Reading a binder interface on a lipocalin-like protein, one variant at a time

The surface this binder covers is largely greasy. Most of it comes from helical residues of the target, rich in valine, leucine and isoleucine, with serines, side-chain amides and lysines among them. Strand residues add a tryptophan and methionines, and loops supply the rest. The target is a lipocalin-like domain-containing protein from Cytophagales, and the binder is a 63-residue minibinder. Every structure and every binding effect described here is computed; none has been measured.

Target sequence: MLEKFKYILLVILVITLASCESKSKKLEGKWIGKSLSSPILEKNIKSFPKSVADVVRKQQDSTIQLKVDSMYVEFEIKNYEGTKGILYTNVYTTKEVVLWQYLEEESQIRLYEPDKKDRYWNVLEFIDESLIVEMNDGENNWKMSFVRDKTINKDLKLTQK

Starting binder sequence: QFDFSEEFVEELREAIKEEMAANDEDIDEELVEERLDPHLGIAALNNYYLYRFFHKFGGLFFF

Predicted structure:
């Protein structure tokens, strides 16, 4: 009886160890921009009568989409748990390389680099093909939406080693 | 710089006239221009917020 209990505990331990992976492992790879929004933009548009709001929204959406079409984030994992690594992005500057860390309890991605203040993205949605994050620029909340880039990149395969 | 295209400005004028007609107002071109300025101001404010986001957190997006 004691030996059977001992085996059951070992199986539970093995199952527990196999479930230590963070869901942030699914962040790995490249994500391309889909949309960008903020409550402040909609608040200002809603101050117009409908026909005027429609005209302004059309122009605004065109402006946003021109930039969003070129936006990307690329997560590279550097630890076993899949919670840390290198982020390649052009969201904050033309091209940027920073460290990232997924904060499981907060559902946040921490972006950091030496001698700079940490930045945080709240993960609002994280499903196989869709990533939605929210951040505050000190004045306004911004929601950024991305879709997974399924294109196989030989450079990405080379960096796996 | 947040200059709007002539096409956008004209679309905005037509939308203002449509709202005036819907409110049973006579279309007065001088009144249309008076209403145009504050509408353009708010649209420019939104473009400024977008510029700050893209300039500070991305690239430039001037046209």
């Amino acid at each position: 009886m004691l030996e059977k209990f001992k085996y059951i505990l070992l199986v539970i331990l093995v199952i527990t160890l196999a479930s230590c992976e963070s869901k942030s492992k699914k962040l790995e790879g490249k994500w391309i921009g889909k949309s960008l929004s903020s409550p402040i933009l909609e608040k200002n548009i809603k101050s117009f009568p409908k026909s005027v709001a429609d005209v302004v929204r059309k122009q605004q959406d065109s402006t946003i989409q021109l930039k969003v079409d070129s936006m990307y984030v690329e997560f590279e994992i550097k630890n076993y748990e899949g919670t840390k690594g290198i982020l390649y992005t052009n969201v904050y500057t033309t091209k940027e390389v920073v460290l990232w860390q997924y904060l499981e309890e907060e559902s946040q991605i921490r972006l950091y680099e030496p001698d700079k203040k940490d930045r945080y993205w709240n993960v609002l949605e994280f499903i196989d093909e869709s990533l939605i994050v929210e951040m505050n620029d000190g004045e306004n909340n911004w929601k950024m939406s991305f879709v997974r880039d399924k294109t196989i990149n030989k450079d990405l395969k080379l960096t796996q080693k | 710089q947040f200059d709007f295209s002539e096409e956008f400005v004209e679309e905005l004028r037509e939308a203002i006239k449509e709202e005036m007609a819907a409110n049973d107002e006579d279309i007065d071109e001088e009144l249309v221009e008076e209403r145009l300025d504050p509408h353009l101001g708010i649209a420019a404010l939104n473009n400024y917020y977008l510029y700050r986001f893209f300039h500070k957190f991305g690239g430039l997006f001037f046209f």

Two binder helices do most of the work. Helix 1 lies along target residues Ser51 to Gln59, while helix 2 reaches from target Phe48 and Asn44 across to Leu36, Met135 and Trp142. Each variant is built on the running best and compared with it, and the starting design is the first to hold that place.

What happens if two contact residues change together, A15Q in the binder's helix 1 and F54Y in its helix 2?
Result: the pair is predicted to be strongly deleterious, so the starting design stays the running best. Ala15 has a backbone hydrogen bond to target Ser51 and touches Ser51 and Val52; Gln15 bonds to Ser51 without that backbone link and also reaches Val55. Phe54 sits against target Leu36 and Lys67, but Tyr54 keeps only Lys67. The added polarity may suit this greasy contact poorly, though the pair cannot say which edit matters more.

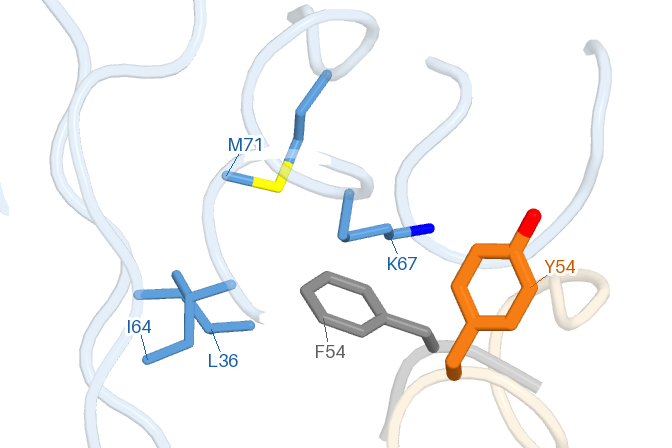
Close-up of F54Y, with the old side chain gray, the new one orange and target residues Leu36, Ile64, Lys67 and Met71 blue. Only one of the repeated predictions is pictured each time, with dashes for its possible hydrogen bonds; the text follows the consensus of the predictions, so the two can differ.

Can an acid replace an amide in the middle of helix 2, as in N46E?
Result: this single edit is computed to be highly unfavorable and is not kept. Binder Asn46 touches target Leu41 and Asn44, and its side chain hydrogen-bonds to the backbone of Leu41 and to Asn44 and Gln60. Glu46 keeps the Leu41 contact and the Gln60 bond but loses the others. A likely reason is that a charged acid cannot stand in for a neutral amide here.

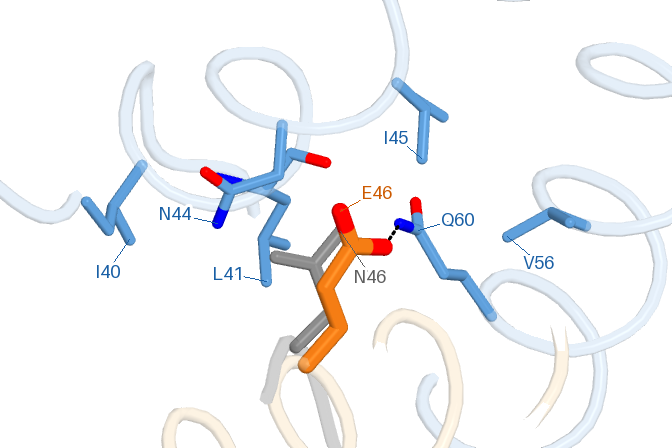
Close-up of N46E, with target residues Leu41, Asn44 and Gln60 among those drawn.

How much do the aromatic rings of the binder's tail matter, if F57Q and F63Y are made together?
Result: the pair is predicted to be about neutral, and the running best stands. Phe57 touches target Val91, Tyr92 and Met135, and Gln57 holds none of them. Residue 63 has no lasting contact with the target in either form. The contacts do not explain why losing those of Phe57 costs so little.

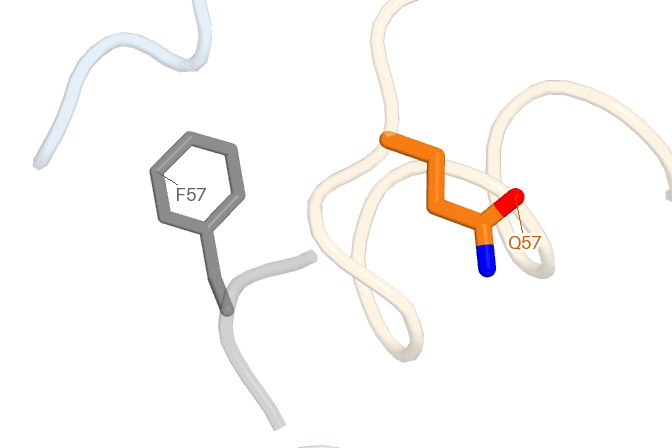
Close-up of F57Q, the old binder laid onto the new pose, with no target residue near enough to be drawn.

What does a smaller, more polar side chain do in helix 1, at I16T?
Result: this variant is predicted to bind better and becomes the running best. Both Ile16 and Thr16 only graze target Val52, while the neighboring binder Leu12 gains a contact with Val55. Threonine's polarity may suit a position that makes so little greasy contact, but the contacts alone do not settle it.

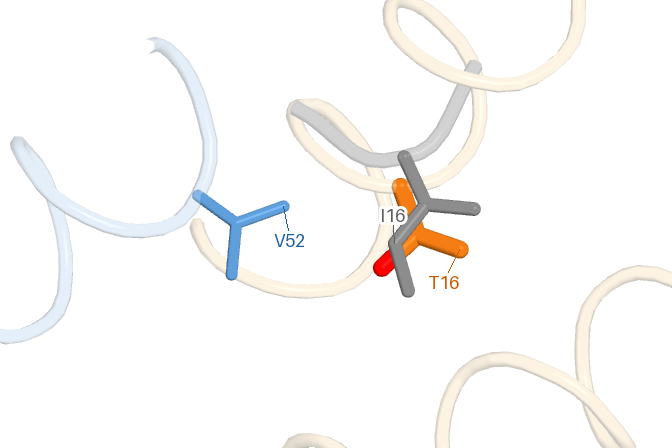
Close-up of I16T beside target residue Val52.

Would a larger ring in helix 1 and an amide in helix 2 help, with L12W and F54Q together?
Result: the pair strongly underperforms in silico, and Thr16 is carried forward without it. Leu12 rests on target Val55; Trp12 shifts to Phe48, Val52 and Val56. Gln54 keeps Lys67 but loses Leu36. Nearby, binder Ala15 loses its side-chain contact with Ser51 and His39 its contact with Val52. Tryptophan's bulk may disturb its neighbors, but the two edits cannot be separated.

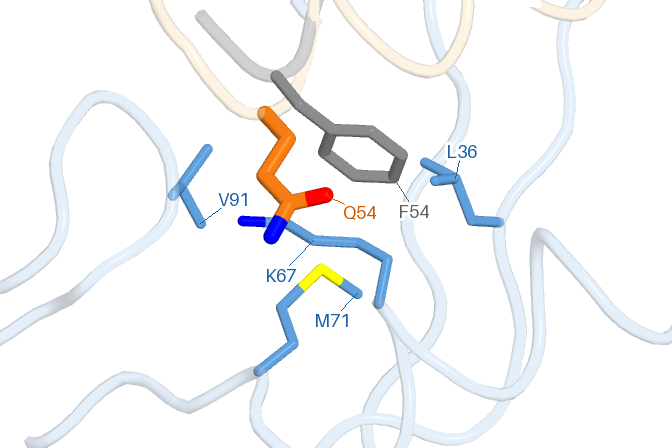
Close-up of F54Q, with target residues Leu36, Lys67, Met71 and Val91.

Does the charge at the end of helix 1 matter, if it is reversed by E19R?
Result: the edit is predicted to diminish binding, and the running best is unchanged. Glu19 and Arg19 both lie against target Pro49, although binder Ala15 loses its packing against Ser51. Since residue 19 keeps its own contact, the switch from negative to positive charge is a plausible cause, even if no charged partner shows.

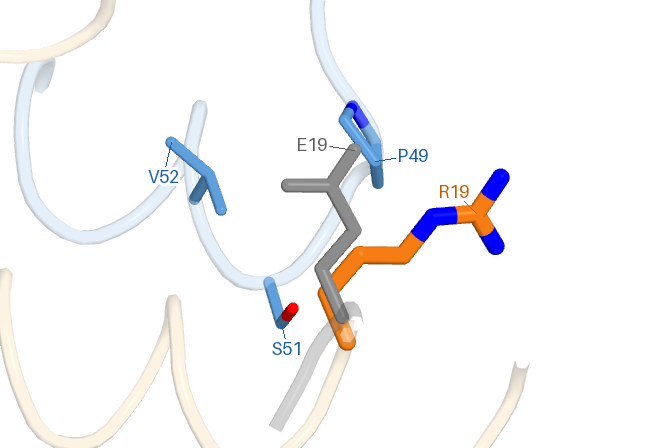
Close-up of E19R, with target residues Pro49, Ser51 and Val52.

Is there room for a large ring on helix 2, at A43F?
Result: it is computed to be unfavorable and is dropped. Ala43 touches target Val56; Phe43 keeps that contact and adds Gln59 and Gln60. Binder Phe8, however, loses its own hold on Val56. The extra size probably crowds a spot that the two helices share, so more contacts do not mean a better prediction.

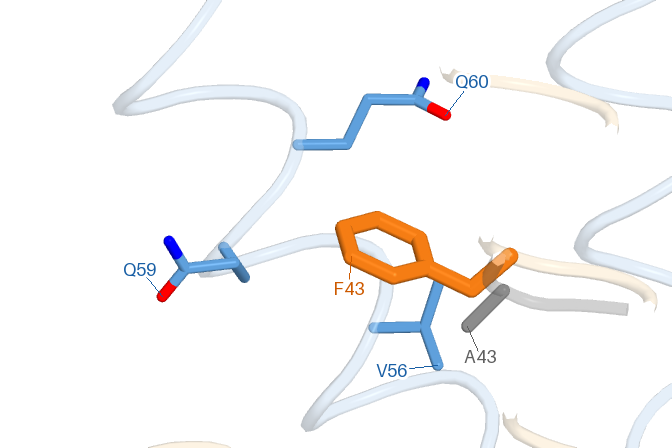
Close-up of A43F, with target residues Val56, Gln59 and Gln60.

If arginine is one way to place a positive charge at position 19, how does lysine fare in E19K?
Result: this variant, too, is predicted to bind worse, and Glu19 stays. Lys19 still meets target Pro49, and Ala15 again loses its packing against Ser51. Arginine and lysine differ in shape but share a charge, which strengthens the inference that a positive charge is unwelcome here.

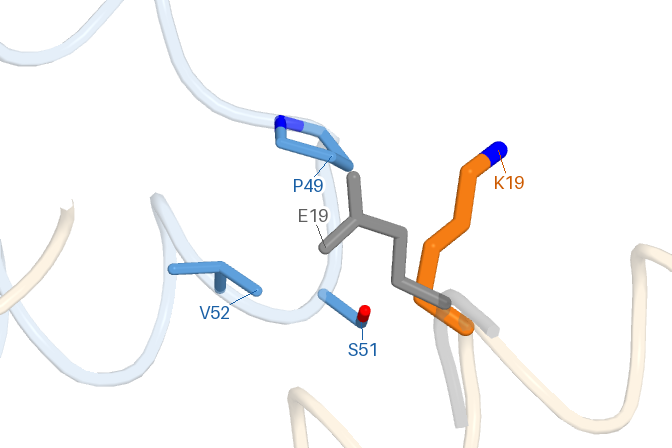
Close-up of E19K, with target residues Pro49, Ser51 and Val52.

Can one greasy side chain stand in for another on helix 2, at L50F?
Result: the edit is predicted to be roughly neutral, and Leu50 remains. Leu50 covers target Leu41, Ile64 and Trp142. Phe50 gives up Leu41, keeps the other two and adds Thr63 and Lys67. Around it, binder Phe54 gains Val91 and Trp142, while Tyr49 loses Trp142 and Phe53 loses Leu36. The gains and losses may roughly cancel.

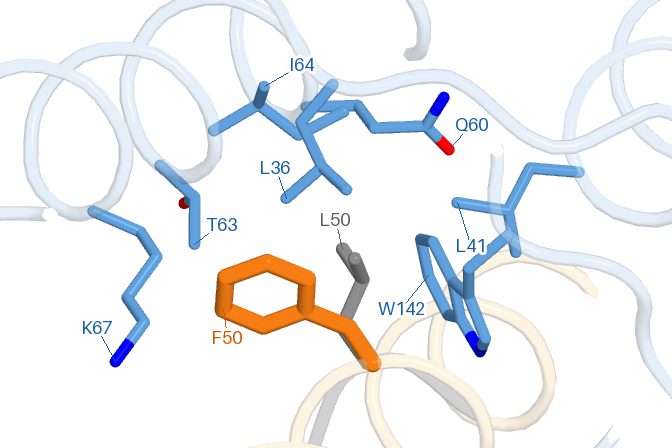
Close-up of L50F, with target residues Leu41, Thr63, Ile64, Lys67 and Trp142 among those drawn.

What if two charged residues give way to large rings, E11W in helix 1 and R52F in helix 2?
Result: the pair is predicted to be severely deleterious. Glu11 touches target Val55 and forms a salt bridge with Lys58, and Arg52 forms one with Glu139. The model gives no reliable placement for the changed binder, so its new contacts cannot be described. Losing both charges may contribute, but neither edit can be blamed alone. The running best stays.

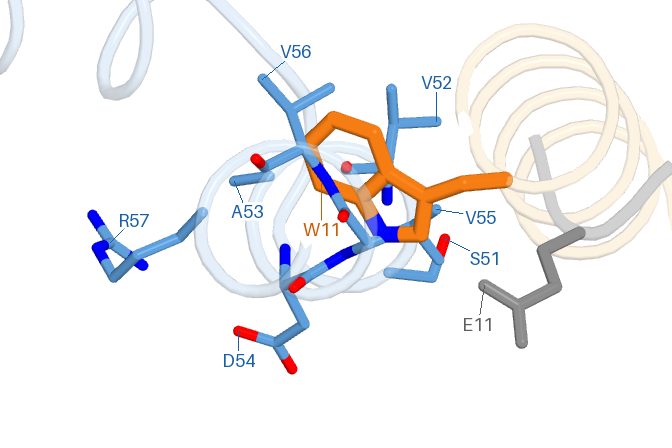
Close-up of E11W, the variant laid onto the earlier design's pose, with target residues Val52, Val55 and Val56 among those drawn.

Is a gentler change easier to accept in helix 1, with E11Q and L12F together?
Result: this variant underperforms in silico and is set aside. Gln11 loses the salt bridge to target Lys58 and only brushes Val55. Phe12 leaves Val55 for Val52 and Val56. Binder Glu19 gains hydrogen bonds to Ser51, yet that does not rescue the prediction. The lost charge pairing is one possible reason, and the larger ring is another.

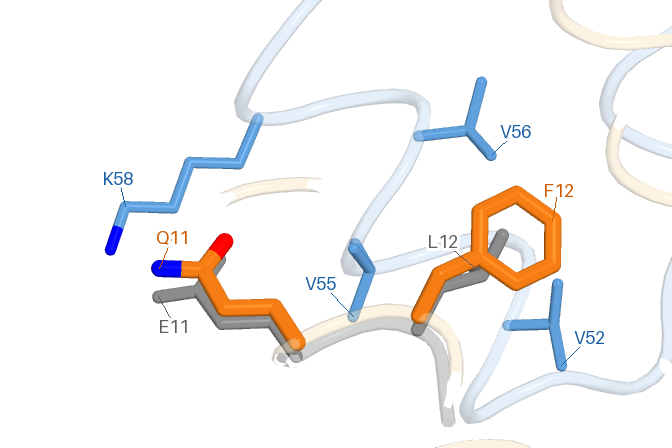
Close-up of L12F and E11Q, with target residues Val52, Val55, Val56 and Lys58.

Does the ring near the end of the tail need to be greasy, or will F62H do?
Result: the edit is predicted to be neutral, and Phe62 is kept. Neither Phe62 nor His62 makes a lasting contact with the target, which fits the lack of effect.

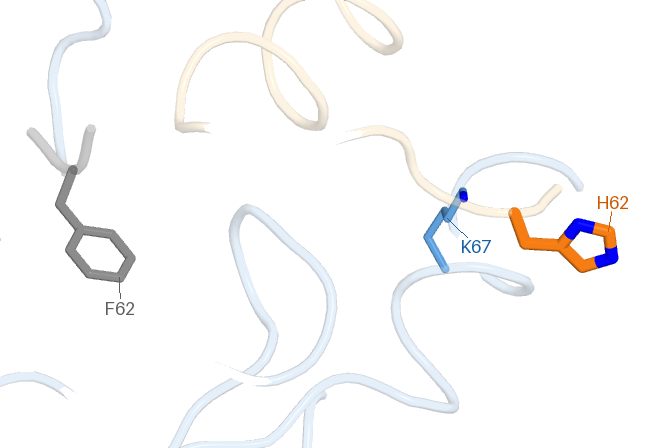
Close-up of F62H, the old binder laid onto the new pose, with target residue Lys67.

Does E19K look different when F62W comes with it?
Result: the pair is predicted to be deleterious, and neither edit is carried forward. Lys19 again rests on target Pro49, and Trp62 finds no steady partner. E19K alone is also unfavorable, so the reversed charge probably accounts for much of this result, though the pair does not measure the share of F62W.

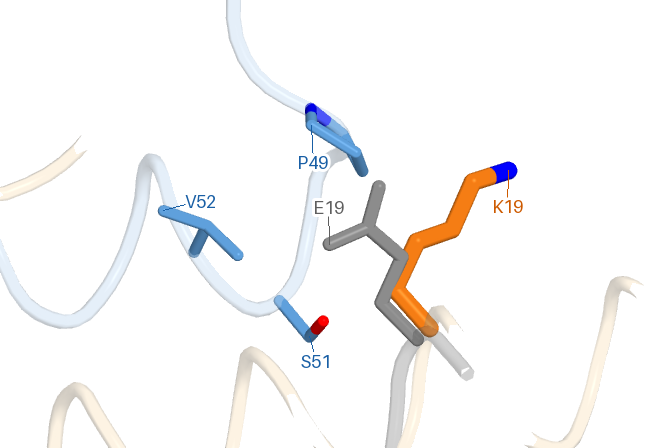
Close-up of E19K, with target residues Pro49, Ser51 and Val52.

Can a tail glycine be given a side chain that reaches the target, as in G59H?
Result: no real change is predicted, and Gly59 stays. Glycine has no side chain to offer, and His59 only just meets target Thr93. So slight a contact would be expected to add little.

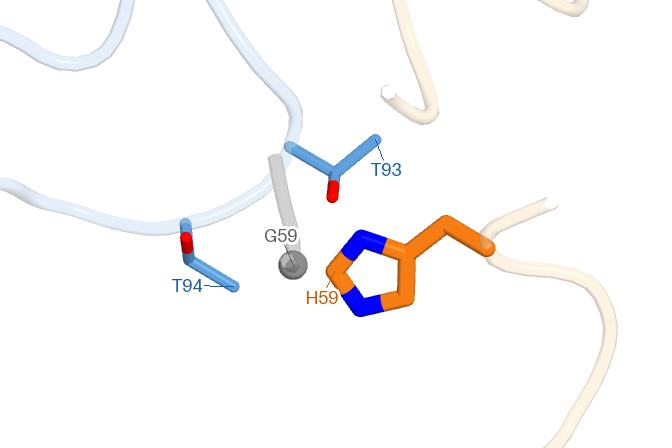
Close-up of G59H, the old binder laid onto the new pose, with target residues Thr93 and Thr94.

How exact must the fit be at two contact positions, if A15L and N46Q are made together?
Result: the pair is computed to be highly unfavorable, and the running best holds. Leu15 loses the backbone hydrogen bond to target Ser51 but adds a contact with Val55. Gln46 keeps its contact with Leu41 and the bond to that residue's backbone, but loses Asn44 and Gln60. Binder Phe8 also loses Val56, and Glu11 its salt bridge with Lys58. Both new side chains are longer, which may upset a close fit; the shares remain unknown.

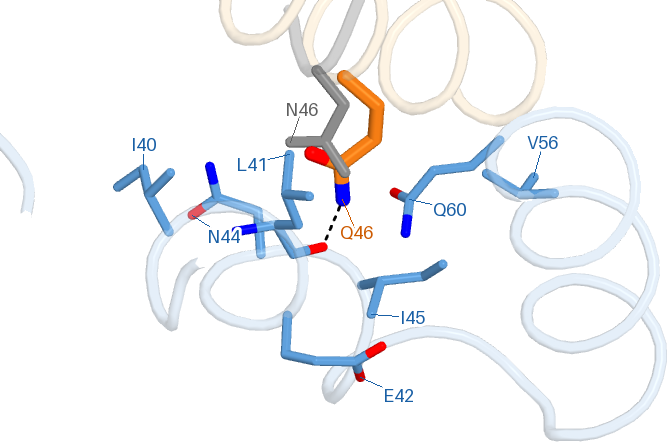
Close-up of N46Q, with target residues Leu41, Asn44 and Gln60 among those drawn.

Is the helix 2 salt bridge needed, or can R52Q replace it?
Result: the edit is predicted to be close to neutral, and Arg52 stays. Arg52 pairs with target Glu139, while Gln52 has no lasting contact. This charge pair seems to add little to the prediction, perhaps because water competes for charged groups.

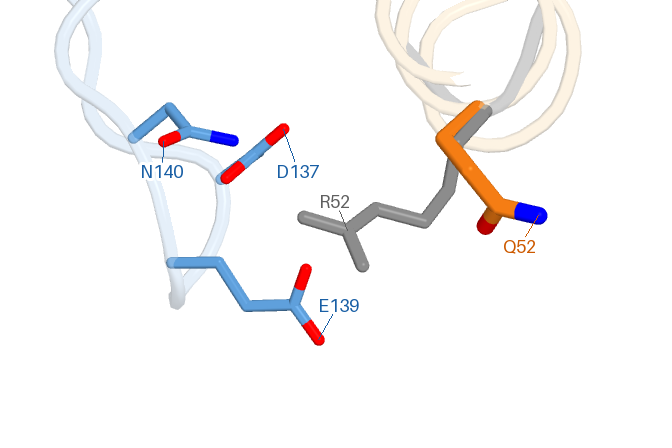
Close-up of R52Q, with target residues Asp137, Glu139 and Asn140.

What follows from a shorter acid in helix 1 and a flexible side chain in helix 2, with E19D and F53M together?
Result: the pair outperforms the running best in silico and takes its place. Asp19 keeps the contact with target Pro49 and the negative charge. Met53 keeps Met135, Trp142 and Met144 but gives up Leu36, and binder Glu18 gains Ser51. Both edits preserve the character of the residue they replace, yet the contacts do not show which one brings the gain.

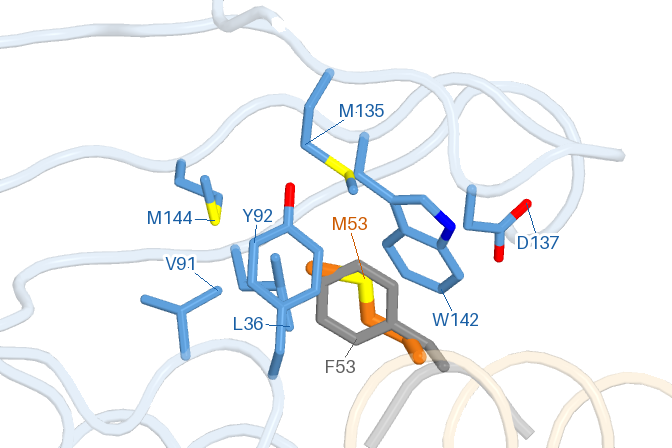
Close-up of F53M, with target residues Leu36, Met135, Trp142 and Met144 among those drawn.

Does the branching of a greasy side chain matter in helix 1, if L12I is joined by L45Q in helix 2?
Result: the pair is predicted to be neutral, so the running best stays. Ile12 keeps the contact with target Val55, and Gln45 gains a hydrogen bond to Asn44. Binder Asp19 gains bonds to Ser51 while Ala15 loses its backbone bond there, an exchange that may leave little net effect.

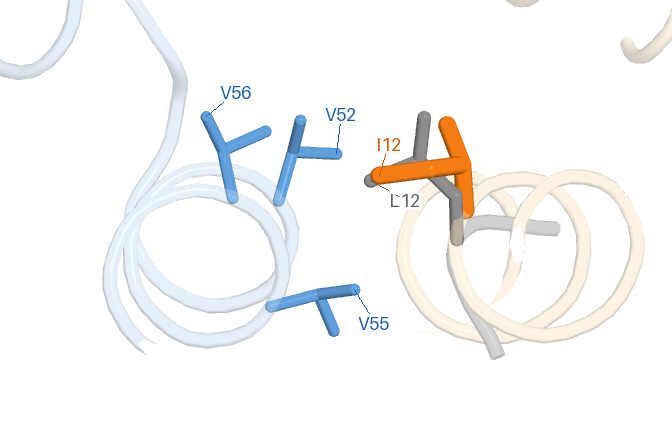
Close-up of L12I, with target residues Val52, Val55 and Val56.

Can the tail carry a negative charge, at G58E?
Result: it is predicted to make essentially no difference, and Gly58 is retained. Neither residue makes a lasting contact with the target, which fits the outcome.

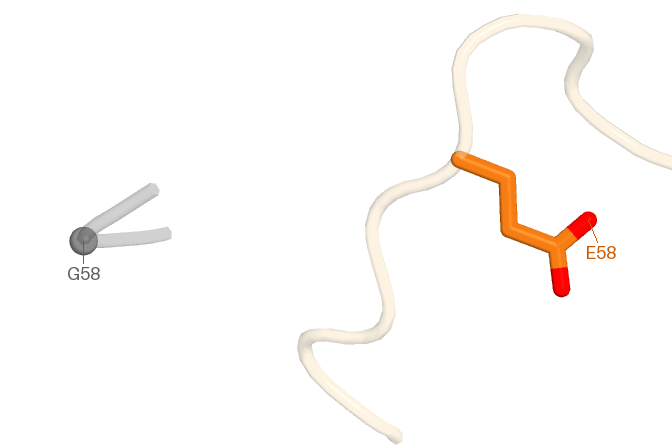
Close-up of G58E, the old binder laid onto the new pose, with no target residue near enough to be drawn.

The overall best is therefore the starting design with I16T, E19D and F53M, and it is predicted to bind better than the start.

Final binder sequence: QFDFSEEFVEELREATKEDMAANDEDIDEELVEERLDPHLGIAALNNYYLYRMFHKFGGLFFF

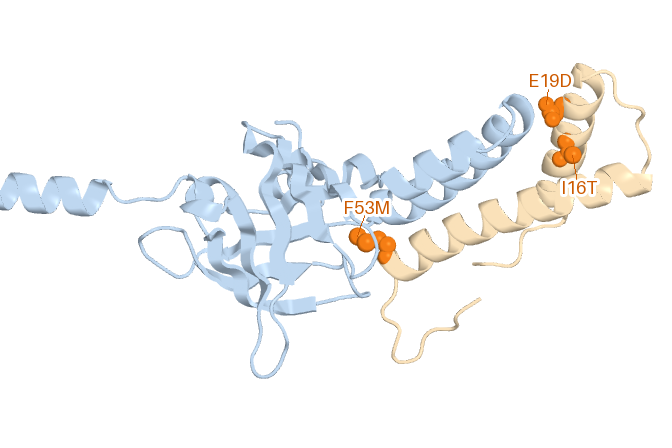
The whole final complex, target pale blue and binder pale orange, with the side chains that differ from the start as orange spheres.

What does this target want from a binder? The predictions favor greasy side chains on helix 2 facing the target's Leu36, Leu41, Ile64, Met135 and Trp142. Position 50 accepts leucine or phenylalanine, and position 53 accepts methionine, at least alongside E19D. Phe54 is best kept, since tyrosine and glutamine both appear in strongly unfavorable pairs, though never alone.

Asn46 carries the clearest polar role. Glutamate there is strongly unfavorable by itself, and glutamine fares no better in a pair. On helix 1, position 12 favors a mid-sized greasy residue: isoleucine is tolerated in a pair, while the pairs with tryptophan or phenylalanine do worse. Small alanines look sensible at 15 and 43, although only the evidence at 43 comes from a single edit. Position 19 favors an acid and should not be made positive. Glu11 is worth keeping, with some doubt, because it changes only in pairs.

The tail around positions 57 to 63 tolerates much, as does Arg52 when changed to glutamine, so these are poor places to expect large predicted gains. Binder Phe8, His39, Ile42 and Tyr49 also touch the target, but no edit tests them. Above all, the predictions favor fit over contact count: avoid excess bulk between the helices, and avoid charge where a neutral amide already bonds well.